Reviewing a nanobody series against Immunity protein 70

The site on Immunity protein 70, from Bacillales, is a mostly helical surface where many acidic side chains lie among aromatic rings and a few basic groups. Covering it means taking water away from charged and nonpolar groups alike, and a binder has to repay that cost. The binder here is a nanobody of 126 residues. Every structure and every outcome described below is computed, and none has been measured.

Target sequence: MITANEILSIIGDGTFLGRVFNKDVDWDAELDARDEAEFDQTWSSSYNKLEAIDPSEGTVIHEIRETVFKQTFQITQSPDLAGYVSDDFGLIAKAFENKIDIEFVNHLWDSYRKGSFPR

Starting nanobody: EVQLVESGGGLVQAGGSLRLFCAASGFTFGDYMMAWLRQAPGKRREWVADINFFDYPSYADSVKDRFTISRDNAKNTVSLQMNSLKPEDTAIYFCARIKRPLVRKRRRNLENVDYWGQGTQVTVSS

Structure prediction before any mutation:
Amino acid sequence: MITANEILSIIGDGTFLGRVFNKDVDWDAELDARDEAEFDQTWSSSYNKLEAIDPSEGTVIHEIRETVFKQTFQITQSPDLAGYVSDDFGLIAKAFENKIDIEFVNHLWDSYRKGSFPR
Amino acid sequence: EVQLVESGGGLVQAGGSLRLFCAASGFTFGDYMMAWLRQAPGKRREWVADINFFDYPSYADSVKDRFTISRDNAKNTVSLQMNSLKPEDTAIYFCARIKRPLVRKRRRNLENVDYWGQGTQVTVSS
């Protein structure tokens, strides 16, 4: 399990998210899939578990969320998509910084590492 | 307790300008996306502008290039500069806080608002 600082280093030059989002994809359709009940409920459950453990957002996690938002928006011109991705990385970074092993959150990270938007 | 208090509304002639302010309290302001919405008489509330916690703004097409949203995290305020006002801009303008995890696709969905201010009236005369 890597740290939030390691995540920030990985996303730093923009090539990481470039592999995920520099594609000719209907991002609105991808966001519709994210809104399906099973995915949305699991995301929200993971969020609530982590907020119960650590409700704070440290400086590193804030910087990760900002970087991800700006890069995703620059690539896709979709502020909605950039928001979802920023929230995903906030969730991933919080889990990893607190060393909390949540299968769903690990799956989010693995999807991004493989160049795919998790849905 | 979360509070959002709008100010700066009033009566202005077409072509004029107004600046709205929203004072926020009771939460960590810098962690939240904030928005302005408006409701004209007999109409549904509509999204006007939003700004994320990184100062990134978005606008409805009807106000793009005329309105500017901004935030001051040191003062816990969000503002809306409204230029080139038209009679169609006449409405009650509401400050809104957006839920931190977005659970729905479109952030301009009213279901993503968890707190509203009481609103400030803007009236644009022809």
């Amino acid at each position: 399990m890597i740290t939030a600082n390691e995540i920030l280093s990985i996303i730093g030059d923009g090539t990481f998210l470039g592999r995920v989002f520099n594609k000719d994809v209907d991002w609105d359709a991808e966001l519709d899939a994210r809104d399906e009940a099973e995915f949305d409920q699991t995301w929200s459950s993971s969020y609530n578990k982590l907020e119960a453990i650590d409700p704070s957002e440290g400086t590193v996690i804030h910087e990760i969320r900002e970087t991800v938002f700006k890069q995703t928006f620059q690539i896709t011109q979709s502020p909605d998509l950039a928001g979802y991705v920023s929230d995903d990385f906030g969730l991933i970074a919080k889990a990893f910084e607190n060393k909390i092993d949540i299968e769903f959150v690990n799956h989010l990270w693995d999807s991004y590492r493989k160049g795919s938007f998790p849905r | 307790e979360v509070q959002l208090v709008e100010s700066g509304g009033g009566l202005v002639q077409a072509g004029g300008s107004l600046r709205l302010f929203c004072a926020a309290s009771g939460f960590t302001f810098g962690d939240y996306m904030m928005a302005w919405l408006r409701q004209a008489p007999g109409k549904r509330r509509e999204w006007v502008a939003d700004i994320n916690f990184f100062d990134y703004p978005s606008y409805a097409d009807s106000v793009k290039d005329r309105f500017t949203i901004s935030r001051d995290n040191a003062k816990n305020t969000v503002s809306l500069q409204m230029n080139s006002l038209k009679p169609e801009d006449t409405a009650i303008y509401f400050c809104a806080r957006i839920k931190r995890p977005l659970v729905r696709k479109r952030r301009r969905n009213l279901e993503n608002v968890d707190y509203w201010g009481q609103g400030t009236q803007v009236t644009v005369s022809s």

Numbering runs sequentially along each chain and follows no antibody convention. Each mutant is made from, and compared with, the best design so far, called the incumbent. In the starting model, the binder's CDR2 loop lies along the target helix that carries H62, R65, E66, F69 and F73. Its CDR3 loop reaches target residues that include D28, W43, Y47, Y84 and D87.

Y56N, in CDR2, is predicted to be unfavorable against this target. The binder's tyrosine rests against target F69 and F73, whereas the asparagine mutant cannot be placed on the target with confidence. A short, polar amide is probably a poor cover for those phenyl rings. The starting design remains the incumbent.

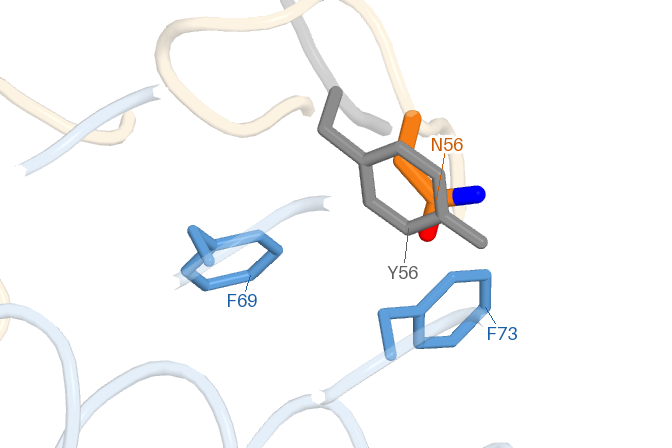
Y56N beside target F69 and F73, with the old side chain in gray, the new one in orange and target residues in blue. Dashes in these pictures mark polar contacts in a single prediction; the text goes by what most predictions agree on, which may be fewer bonds.

Carrying R107W in CDR3, the binder is about level with the incumbent in predicted binding. The arginine lies against target P79, and the tryptophan finds no lasting partner. The proline contact therefore seems to contribute little in this design, and R107 stays.

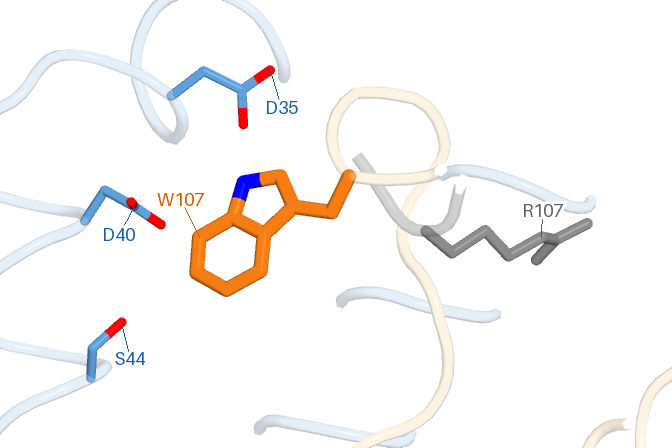
R107W with target D35, D40 and S44, the old binder superimposed on the new pose.

Introducing V103G into CDR3 keeps the binder's predicted affinity about where it is. The valine only grazes target D40 and S44. The glycine makes a backbone hydrogen bond to target Y84, while binder L102 loses its backbone bond to target D87. This looks like an even trade at a position where the side chain is doing little, and the edit is not kept.

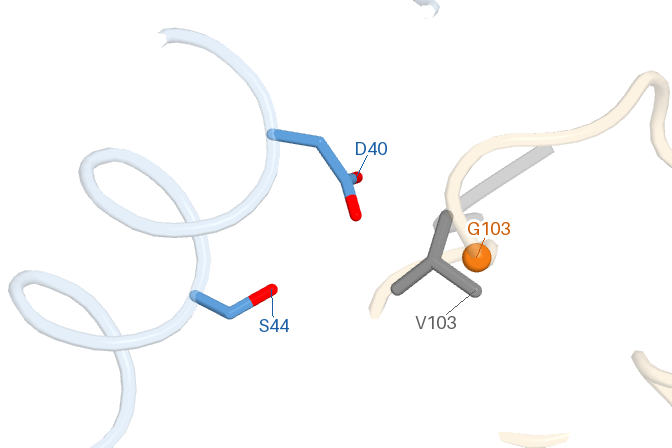
V103G near target D40 and S44.

Introducing F54L in CDR2 is expected to leave binding essentially intact. The phenylalanine lies across target H62, R65, E66 and F69. With leucine the pose shifts, and the side chain meets target E66, F69 and K70. Either nonpolar residue apparently serves on this stretch of helix, where even the charged side chains offer hydrocarbon stems to lean on. The incumbent retains F54.

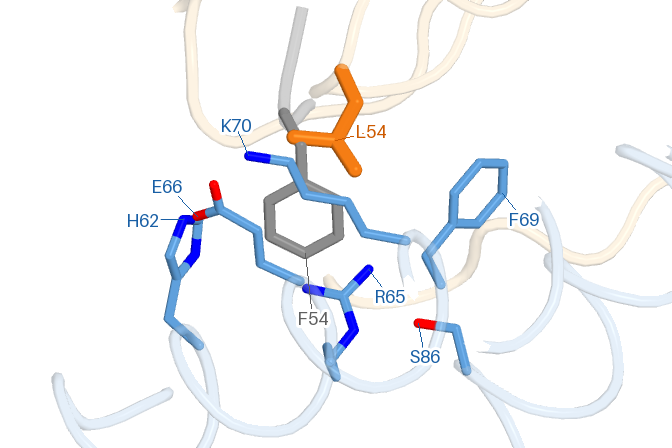
F54L among target H62, R65, E66, F69, K70 and S86.

For R104Y in CDR3, the computed effect on binding is neutral. In the starting pose, the arginine's contact is a hydrogen bond from its backbone to target Y84. The tyrosine instead sits against target D80 and Y84. One modest interaction seems to replace another, and R104 stays.

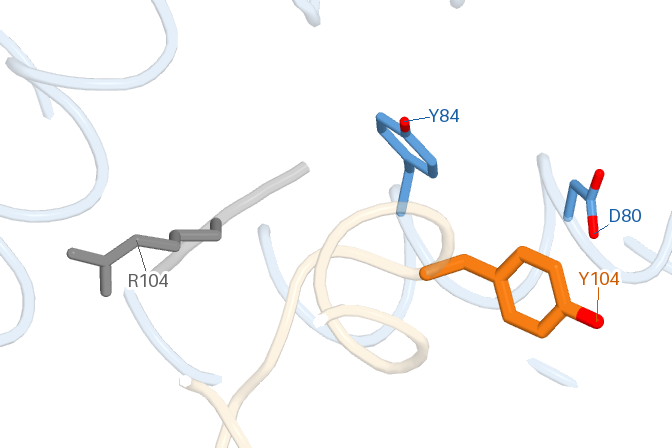
R104Y with target D80 and Y84, the old binder superimposed on the new pose.

F54K is predicted to be strongly unfavorable. Where the phenylalanine covers target H62, R65, E66 and F69, the lysine mutant yields no reliable bound arrangement. Since leucine is tolerated, loss of the ring is unlikely to be the cause. More plausibly, a positive charge is costly to bury beside target F69 and close to R65. The edit is dropped.

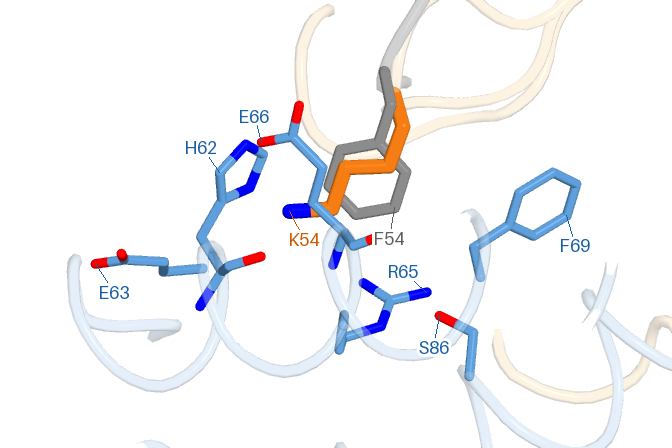
F54K overlaid on the earlier design's pose, with target H62, E63, R65, E66, F69 and S86.

With R100Q in CDR3, the binder is essentially unchanged from the incumbent in modelled binding. The arginine forms a salt bridge with target E57 but also sits near the like charge of target R65. Glutamine hydrogen-bonds to that R65 and, through its backbone, to target Y47. Elsewhere, binder P101 gains contact with target D87, and binder R106 loses its salt bridge to target D28. Gains and losses appear to cancel, and R100 stays.

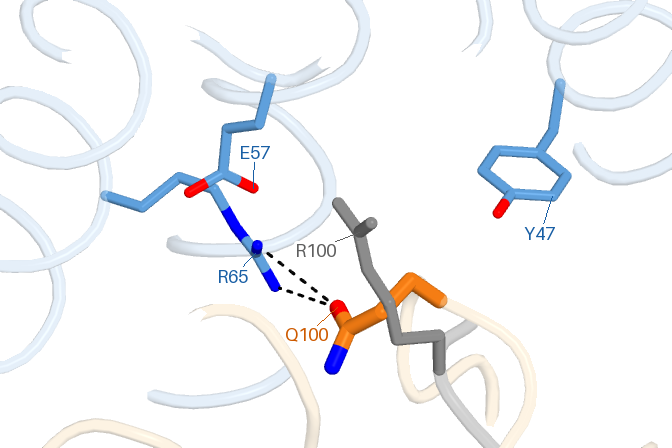
R100Q with target Y47, E57 and R65.

Introducing Y56K sharply lowers the binder's predicted affinity. The tyrosine lies on target F69 and F73, and with lysine in its place no trustworthy pose emerges. The drop is larger than with asparagine, which fits the idea that this nonpolar patch accepts a charge even less readily than a neutral polar group. The starting design is still the incumbent.

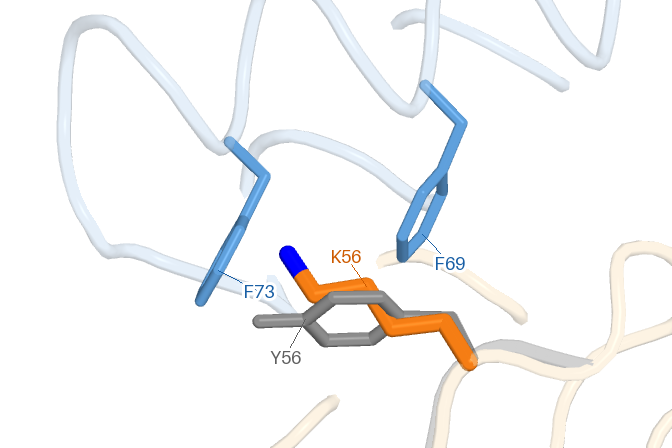
Y56K overlaid on the earlier design's pose, with target F69 and F73.

Introducing F53E in CDR2 is expected to raise binding by a large margin. The phenylalanine leans on target H62 and R65, whereas the glutamate forms a salt bridge with R65. Binder Y56 also gains contact with target K70, and binder L102 loses its backbone bond to target D87. The likely benefit is a countercharge for target R65, which has binder R100 as a like-charged neighbor. The F53E mutant becomes the incumbent.

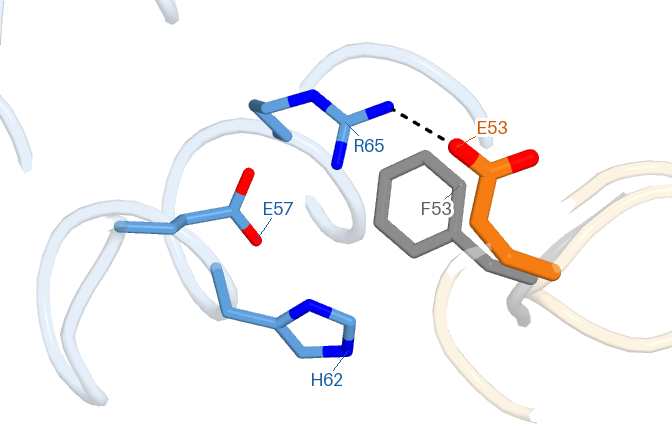
F53E with target E57, H62 and R65.

For V103R, the computed effect on binding is favorable. In the incumbent, the valine has no consistent contact with the target. The arginine extends along target D40, W43 and Y84, forming a salt bridge with D40 and a hydrogen bond to S44. The pose also shifts: binder D31 meets target E57 and hydrogen-bonds to target H62, while binder Y56 trades target K70 for P79. A long cationic side chain plausibly engages an acid that valine and glycine cannot, though the shift may share in the gain. The incumbent now carries F53E and V103R.

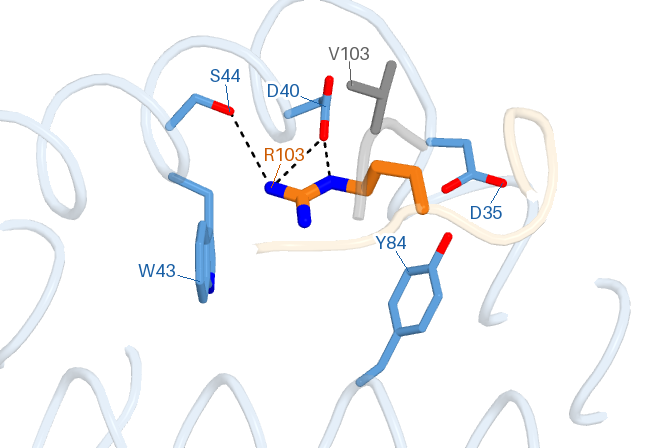
V103R with target D35, D40, W43, S44 and Y84.

R104K is predicted to be unfavorable. In this incumbent, binder R104 is much more engaged than at the start. It forms salt bridges with target D28, D32 and D35, hydrogen-bonds to the backbone of D28, and lies against L31, D80 and Y84, with its own backbone still bonded to Y84. Lysine merely touches target D35. Binder K105 picks up target Y84 and a salt bridge to D87, but binder D31 loses its hold on target E57 and H62, and binder Y56 returns from target P79 to K70. Charge alone seems insufficient, probably because arginine's broad guanidinium group can span neighboring carboxylates as lysine's amine cannot. R104 is retained.

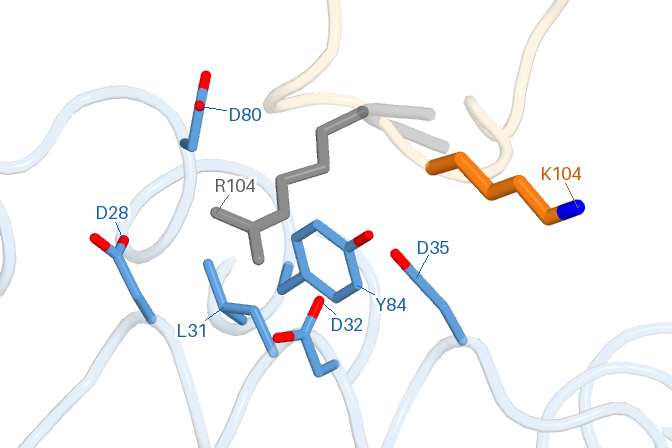
R104K with target D28, L31, D32, D35, D80 and Y84.

Carrying R104L, the binder falls behind the incumbent in predicted binding. The arginine's network around target D28, D32 and D35 gives way to a leucine resting against target D40, and binder D31 loses contact with target E57. Leucine has nothing to offer the carboxylates. The earlier tolerance of tyrosine probably reflects the starting pose, in which there is no such network to lose. The edit is dropped.

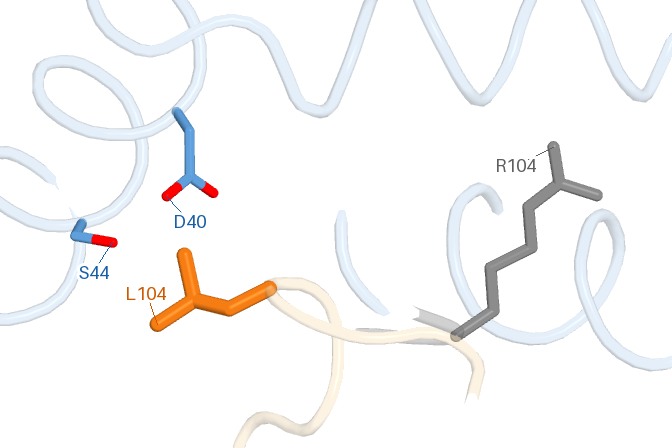
R104L with target D40 and S44, the old binder superimposed on the new pose.

Introducing S58Y into CDR2 keeps predicted affinity much the same. Neither serine nor tyrosine makes a persistent contact with the target, so the added ring seems to have nothing to act on. S58 stays.

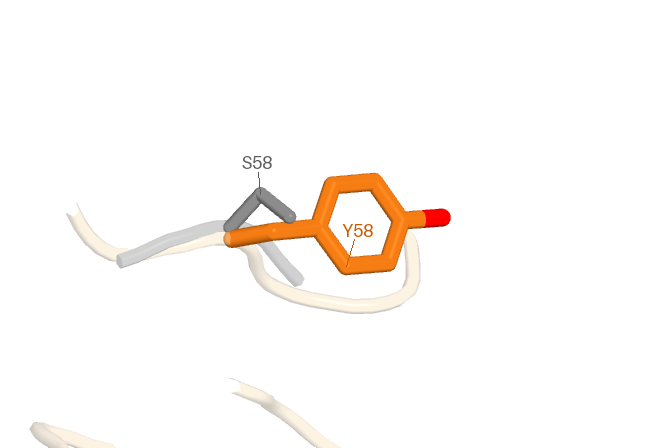
S58Y, with no target residue near enough to be drawn.

Introducing Y56L is expected to leave binding intact. The tyrosine contacts target F69, F73 and P79, and leucine keeps F69 and F73. Taken with the asparagine and lysine mutants, made on the starting design, this suggests that the position needs nonpolar bulk more than a ring or a hydroxyl. The incumbent keeps Y56.

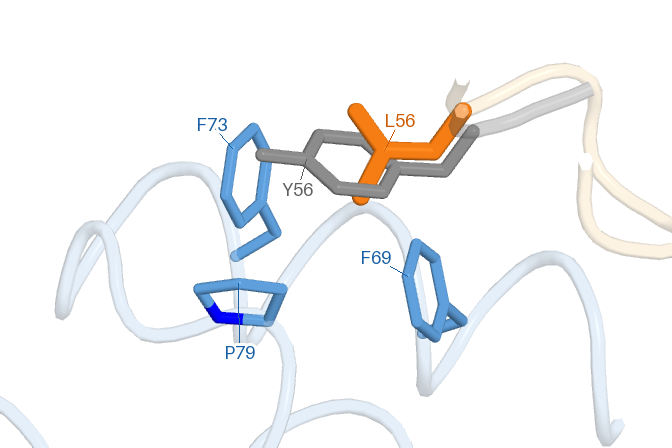
Y56L with target F69, F73 and P79.

For L102F in CDR3, the computed effect on binding is favorable. The leucine only brushes target Y84 and D87. Phenylalanine settles against target D80, G83 and Y84, and its backbone hydrogen-bonds to target D87. Because glycine has no side chain, target G83 probably leaves a shallow hollow on the helix that a flat ring fills better than leucine does. The edit is kept.

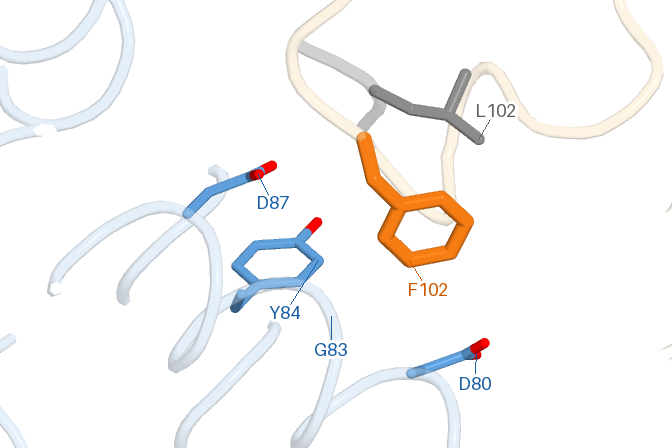
L102F with target D80, G83, Y84 and D87.

The best design of the series carries F53E, L102F and V103R. It ranks far above the start in predicted binding, and its interface is modelled with confidence.

Final sequence: EVQLVESGGGLVQAGGSLRLFCAASGFTFGDYMMAWLRQAPGKRREWVADINEFDYPSYADSVKDRFTISRDNAKNTVSLQMNSLKPEDTAIYFCARIKRPFRRKRRRNLENVDYWGQGTQVTVSS

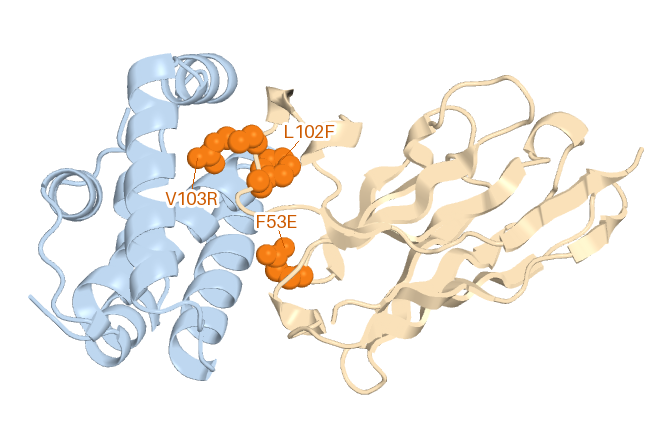
The whole final complex, with the target in pale blue, the binder in pale orange and the side chains that differ from the start as orange spheres.

On the CDR2 side, the predictions favor an acidic residue next to nonpolar ones. Glutamate at binder position 53 pairs with target R65. Positions 54 and 56 cover the helix around target F69 and F73, and each accepts leucine in place of its aromatic residue. Lysine at either position, or asparagine at 56, is best avoided, however acidic the site is overall.

On the CDR3 side, the predictions favor phenylalanine at binder position 102 over target G83 and Y84, arginine at 103 facing target D40, and arginine at 104 among target D28, D32 and D35. Once that last network is present, neither lysine nor leucine substitutes. In the final model, binder R106 and R107 also form salt bridges with target D40 and D80 respectively, so the tolerance seen at 107 in the starting design may not carry over. Glutamine at binder position 100 and tyrosine at 58 bring no predicted gain. Overall, the models favor a binder that brings arginines to the target's aspartates, a carboxylate to its R65, and uncharged, nonpolar side chains to the patch around its F69 and F73.